Student: The target is small ribosomal subunit protein uS15 from Mesomycoplasma hyopneumoniae.

Target sequence: MISKARKQEIILKFGKNPKNTGNTSVQIALLTEDIERLKLHFLKNKKDKHSMRGFIAKVNKRKKLLNYLRINSFDTYKETIEALNIRK

Starting minibinder: SEEEEEEEEEEEEEEERELAALEAELDAILTIVQRLYRAFEAAEKKGGGGGDDDEAEALEDALIKAIMKFIAKLEKVDAKIAKVVKAREAKQ

Here is the predicted structure of the unmutated complex.
Amino acid sequence: MISKARKQEIILKFGKNPKNTGNTSVQIALLTEDIERLKLHFLKNKKDKHSMRGFIAKVNKRKKLLNYLRINSFDTYKETIEALNIRK
Amino acid sequence: SEEEEEEEEEEEEEEERELAALEAELDAILTIVQRLYRAFEAAEKKGGGGGDDDEAEALEDALIKAIMKFIAKLEKVDAKIAKVVKAREAKQ
């Protein structure tokens, strides 16, 4: 699903920081990849109601983690947003 | 200078306030989606043995529209996050 090269890039960039914020950035990155894939899947398969529940859950989790980073480590938050190319 | 610091603080606060407003809008749409999803599930269970598919179909259509609105708003939230980062970056 997520390419091994992409996943490894995310882990190398953020995994060097062993604090919770580094692990949080990895989780956000993986959730963002899943959210984009599910968004495209749902747009093509609008009646796949089983994917709707998973999509909503991932968006909510990413929102919580992003808020955690913004409050606790803005530098990590900035790096995560830039690396994930959220809206470019 | 002191004037430059004041302007940067005001801009940062405005961008963060706008993000919070967009997040509140996203939460409101999510509440509607969840309500419609539960109503759709209930209508499906009632209609499984009956011939009243119109209610379930109408709720399904409403649910799909609400999900599309949620996706569009999520894209706006993500774009605003990028602007908040840039506004705070200028302060550094």

Tutor: Every structure and binding outcome here is a computer prediction, not a measurement.

Student: Quick sanity check on binder phenylalanine 70 to tyrosine: gain, loss, or wash?

Tutor: A predicted wash, so the starting design remains our reference. Either ring rests against target Phe55 and Val59. The binder shifts, gaining contacts such as a hydrogen bond from its Gln34 to target Asn60 and losing others, including Asp78's salt bridge to target Arg62. These may offset each other.

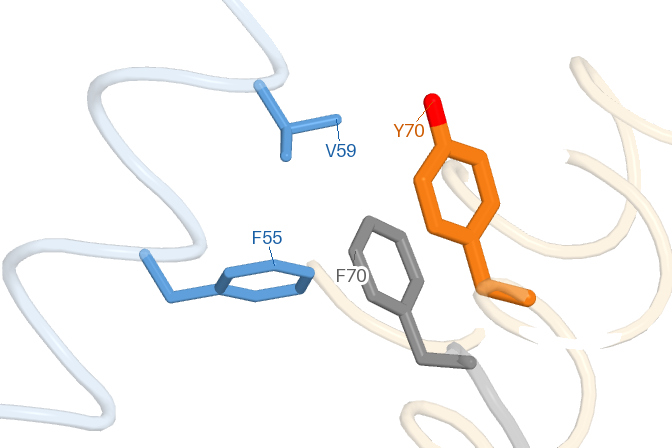
Phenylalanine 70 to tyrosine beside target Phe55 and Val59, with the old side chain gray, the new one orange and target residues blue. Here and below, any dashes link polar atoms that lie close in one sampled model; a bond that most other predictions lack is treated as absent in the text.

Student: How does arginine 88 to valine look for binding?

Tutor: Unremarkable, with predicted binding about unchanged. Valine touches target Phe74 as arginine does, suggesting that this contact needs no positive charge.

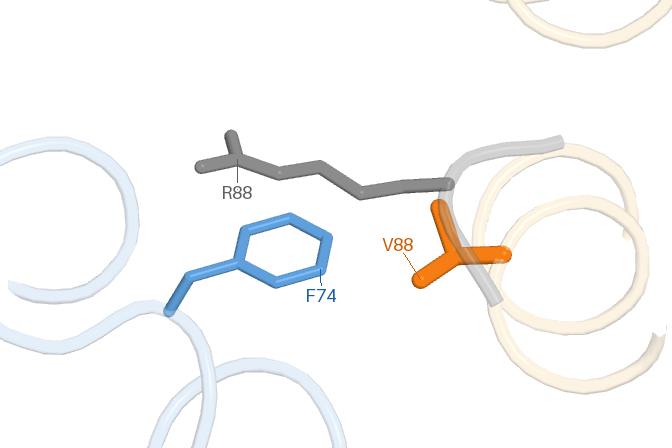
Arginine 88 to valine beside target Phe74.

Student: Suppose someone changes glutamate 75 to leucine. Is that an upgrade for binding?

Tutor: No, a predicted downgrade. Glu75, on the binder's second helix, forms a salt bridge with target Lys39. Leucine cannot pair with that charge, which may be why the variant has no reliable placement on the target.

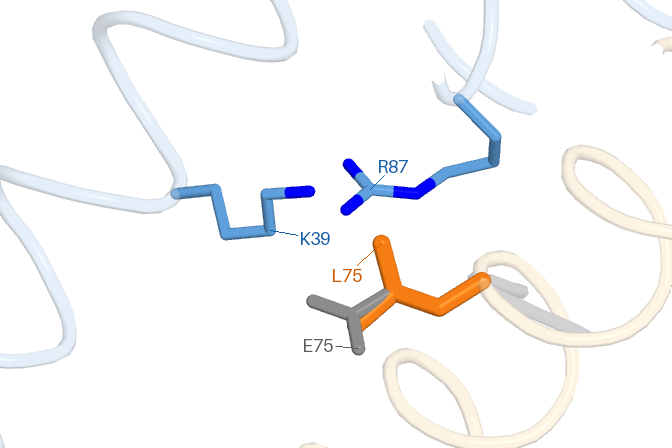
Glutamate 75 to leucine, overlaid on the reference pose, with target Lys39 and Arg87.

Student: Quick check on isoleucine 64 to phenylalanine: gain, loss, or wash?

Tutor: A wash, as modelled. Both side chains lie against target Lys46, so the larger ring finds no new partner, while binder Met68 loses touch with target Leu43.

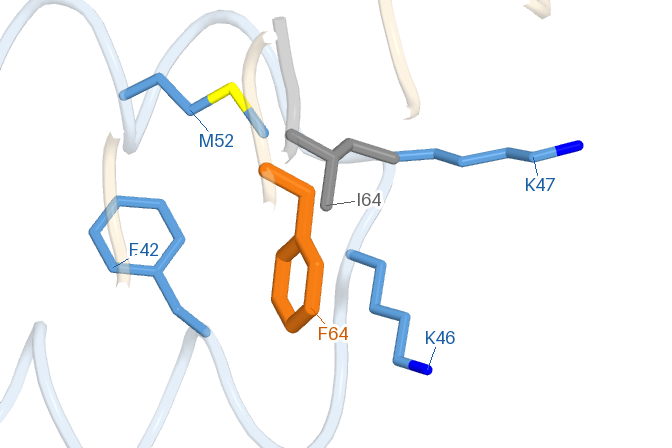
Isoleucine 64 to phenylalanine with target Phe42, Lys46, Lys47 and Met52.

Student: How does tyrosine 37 to methionine look?

Tutor: Promising: predicted binding improves, and this becomes the reference. Tyr37, on the binder's first helix, only grazes target Lys49, whereas methionine settles against target Met52 and Arg53. Its flexible chain probably fits where the rigid ring cannot. Elsewhere, binder Leu63 picks up target Lys49, and binder Glu23 trades a salt bridge with target Arg70 for contact with target Lys63.

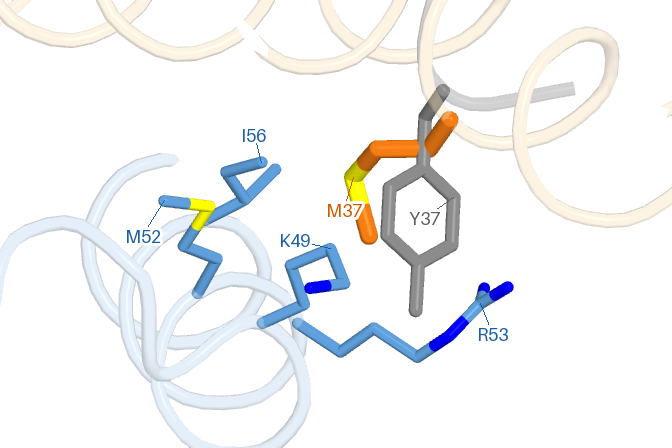
Tyrosine 37 to methionine with target Lys49, Met52, Arg53 and Ile56.

Student: Suppose we change glutamine 92 to glutamate. An upgrade?

Tutor: No, more of a wash in the prediction. This is the binder's last residue, in a loop, and neither version keeps hold of the target.

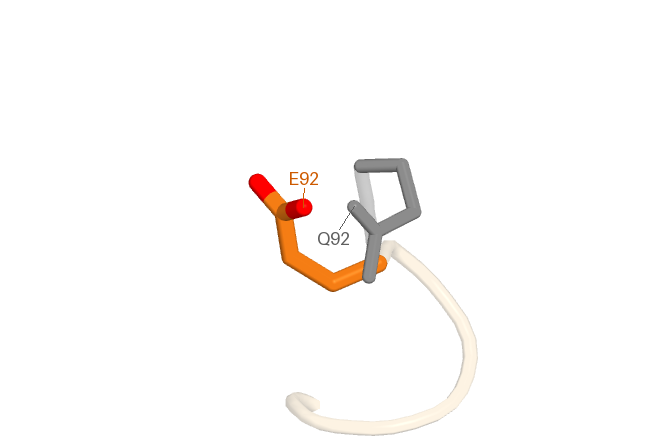
Glutamine 92 to glutamate, with no target residue close enough to draw.

Student: Gain, loss, or wash for leucine 30 to methionine?

Tutor: A predicted gain, and it joins Met37 in the reference. Leucine touches target Ile56 from the first helix; the longer methionine keeps that contact and also reaches Asn60. Along the same helix, Glu16 gains a salt bridge to target Arg70, Glu23 a hydrogen bond to target Asn67, and Val33 contact with target Ile56. The whole helix may sit better.

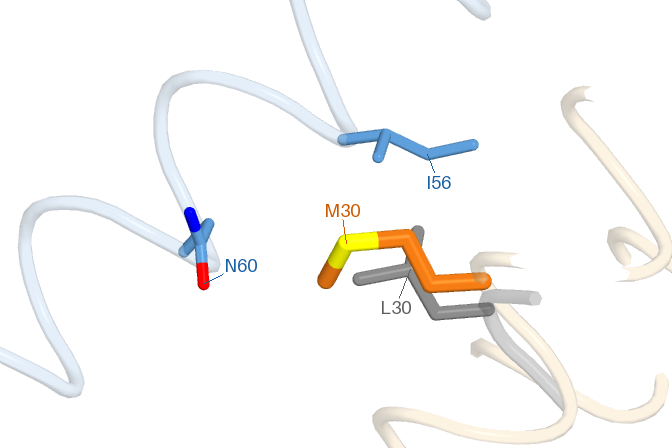
Leucine 30 to methionine beside target Ile56 and Asn60.

Student: How does phenylalanine 70 to tyrosine look on this reference?

Tutor: Poor; predicted binding deteriorates. Binder Phe70 now nestles against target Phe55, Ile56 and Val59, but tyrosine makes no lasting contact. The pose moves, and binder Met30 leaves target Ile56. The hydroxyl may be harder to fit against this nonpolar patch with both methionines present, so a change tolerated in one design can be costly in another.

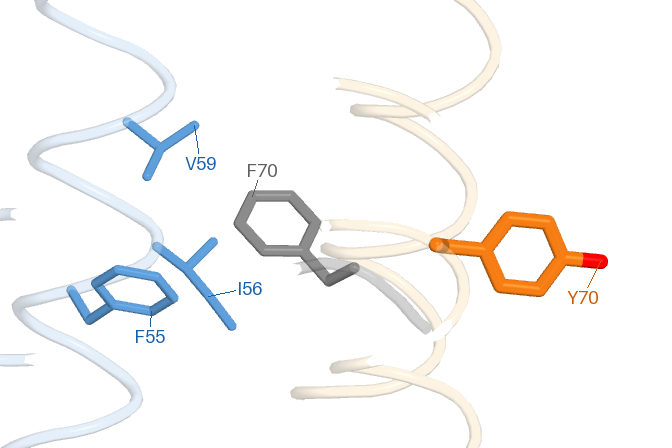
Phenylalanine 70 to tyrosine with target Phe55, Ile56 and Val59.

Student: Suppose someone changes leucine 63 to alanine. Is that an upgrade?

Tutor: No, a large predicted downgrade. The binder's leucine leans on target Lys49, and alanine seems too short to reach it. A new salt bridge from binder Glu44 to that lysine does not make up the difference.

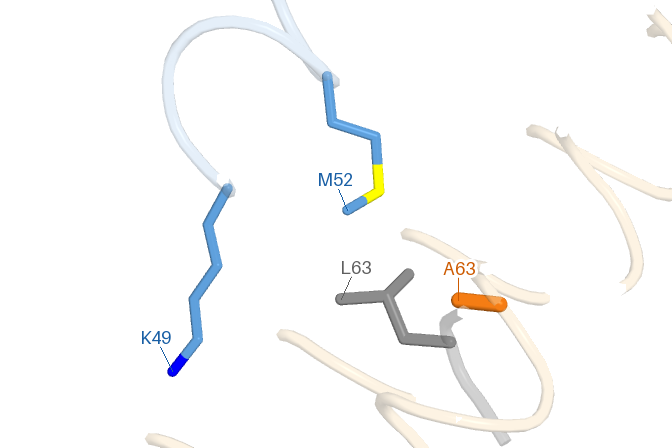
Leucine 63 to alanine beside target Lys49 and Met52.

Student: Quick sanity check on glutamate 89 to aspartate: gain, loss, or wash?

Tutor: A computed wash. The shorter acid keeps the packing and salt bridge with target Lys78, and it also stays near the like charge of target Glu82.

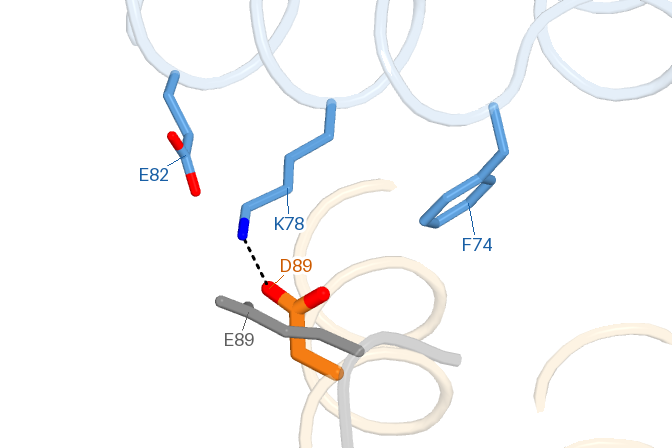
Glutamate 89 to aspartate with target Phe74, Lys78 and Glu82.

Student: How does glutamate 60 to alanine look for binding?

Tutor: Very poor; predicted binding falls sharply. Glu60, on the binder's second helix, lies against target Lys47 and forms a salt bridge with Lys49. Alanine gives up both reach and charge, and no dependable bound arrangement emerges.

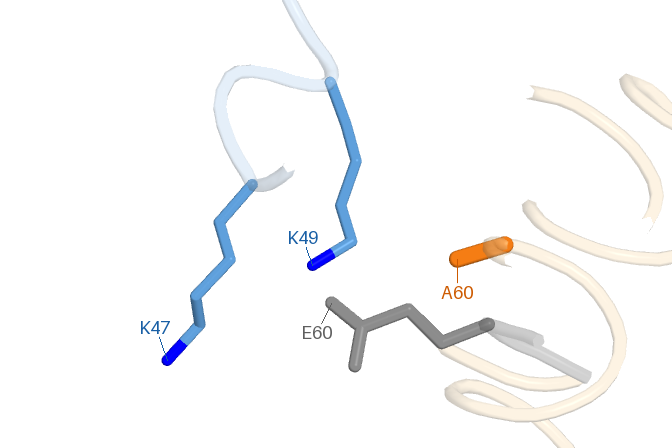
Glutamate 60 to alanine beside target Lys47 and Lys49.

Student: Say we change glutamate 41 to aspartate. Is that an upgrade?

Tutor: No, the expected result is a wash. Either acid pairs with target Arg53 from the first helix, so this salt bridge appears to tolerate a shorter side chain.

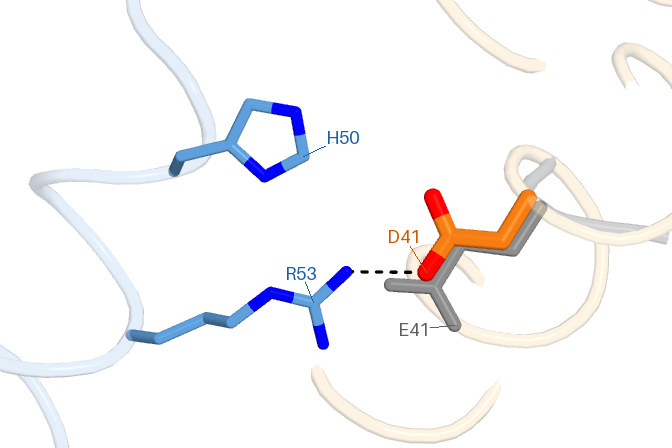
Glutamate 41 to aspartate with target His50 and Arg53.

Student: And glutamate 60 to methionine: gain, loss, or wash?

Tutor: A large predicted loss. Methionine holds neither target Lys47 nor Lys49. The binder moves, and its Glu16 and Glu23 lose their links to target Arg70, Lys63 and Asn67. Since both a short and a long neutral side chain fare badly, glutamate's charge is probably what matters.

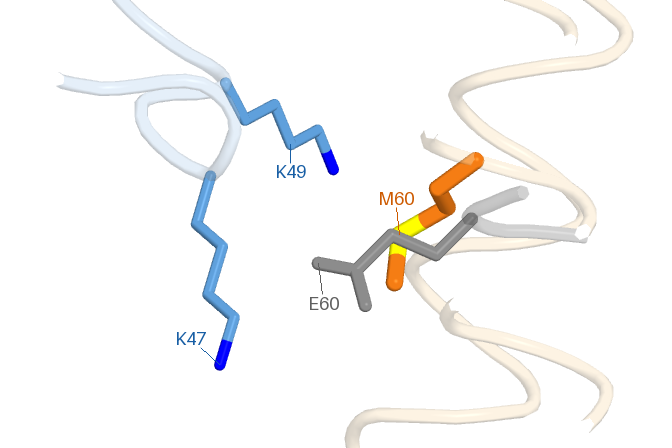
Glutamate 60 to methionine beside target Lys47 and Lys49.

Student: How does arginine 88 to tyrosine look?

Tutor: Promising: modelled binding improves, making this the reference. Both residues meet target Phe74 and no new contact appears, so the contacts alone don't explain it. Given that valine makes little difference here, one inference is that a ring suits the phenylalanine better.

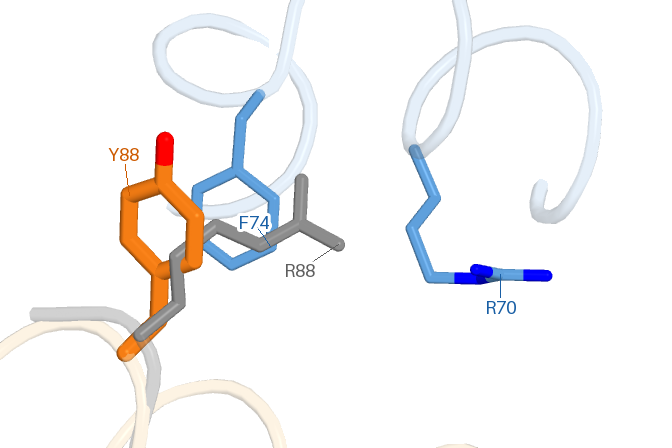
Arginine 88 to tyrosine with target Arg70 and Phe74.

Student: Suppose someone changes valine 33 to histidine. An upgrade?

Tutor: No, a steep predicted downgrade. The valine sits against target Ile56 from the first helix, and with histidine the binder cannot be placed with confidence. A bigger, more polar ring probably fits this hydrophobic spot badly.

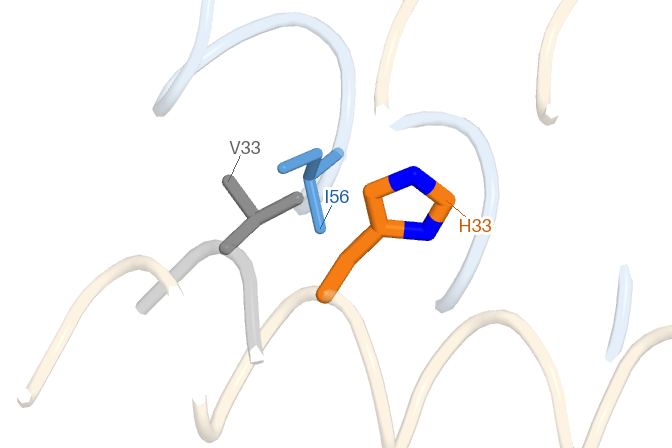
Valine 33 to histidine beside target Ile56.

Student: Quick check on lysine 80 to leucine: gain, loss, or wash?

Tutor: A heavy predicted loss, although neither residue steadily touches the target from this second-helix position. Binder Glu16, Glu23 and Val85 lose contacts with target Arg70, Asn67 and Tyr77, respectively. The effect looks indirect, and its cause is unclear.

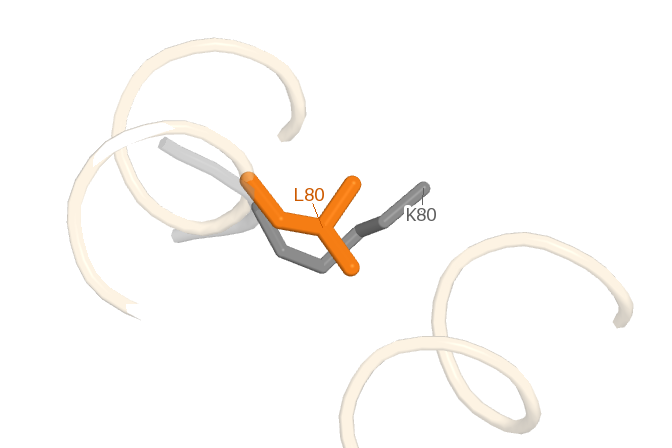
Lysine 80 to leucine, with no target residue close enough to draw.

Student: How does tyrosine 88 to histidine look for binding?

Tutor: Unremarkable, with predicted binding much the same, so Tyr88 stays. Histidine also rests on target Phe74, consistent with either aromatic ring serving here.

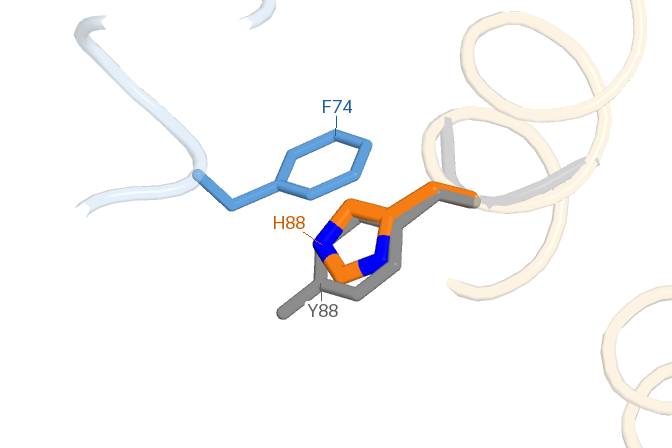
Tyrosine 88 to histidine beside target Phe74.

Student: Which design comes out best overall?

Tutor: The one combining leucine 30 to methionine, tyrosine 37 to methionine and arginine 88 to tyrosine. It is predicted to bind far better than the start, with a confidently modelled interface.

Final sequence: SEEEEEEEEEEEEEEERELAALEAELDAIMTIVQRLMRAFEAAEKKGGGGGDDDEAEALEDALIKAIMKFIAKLEKVDAKIAKVVKAYEAKQ

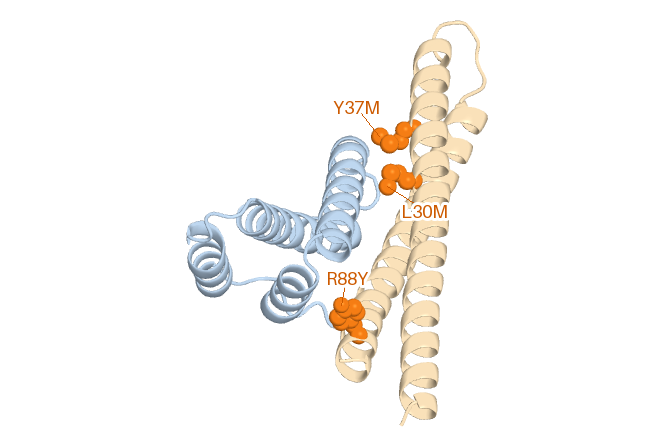
The final complex, with the target pale blue, the binder pale orange and the changed side chains as orange spheres.

Student: So what does this target want from a binder?

Tutor: The predictions favor nonpolar side chains over target Met52, Phe55, Ile56 and Val59: flexible methionines at binder positions 30 and 37, a compact valine at 33 and phenylalanine at 70. They also favor leucine at 63 against target Lys49, and an aromatic ring at 88 against target Phe74.

Around that patch, they favor acids facing the target's positive charges, above all binder Glu60 by target Lys49. Either glutamate or aspartate serves at 41 and 89, opposite target Arg53 and Lys78.

They argue against polar rings at 33 and, with the methionines in place, at 70, against shrinking 63 to alanine, and against neutralizing 60. Leucine is also disfavored in place of binder Glu75 or Lys80, even though neither makes a steady target contact in the final design.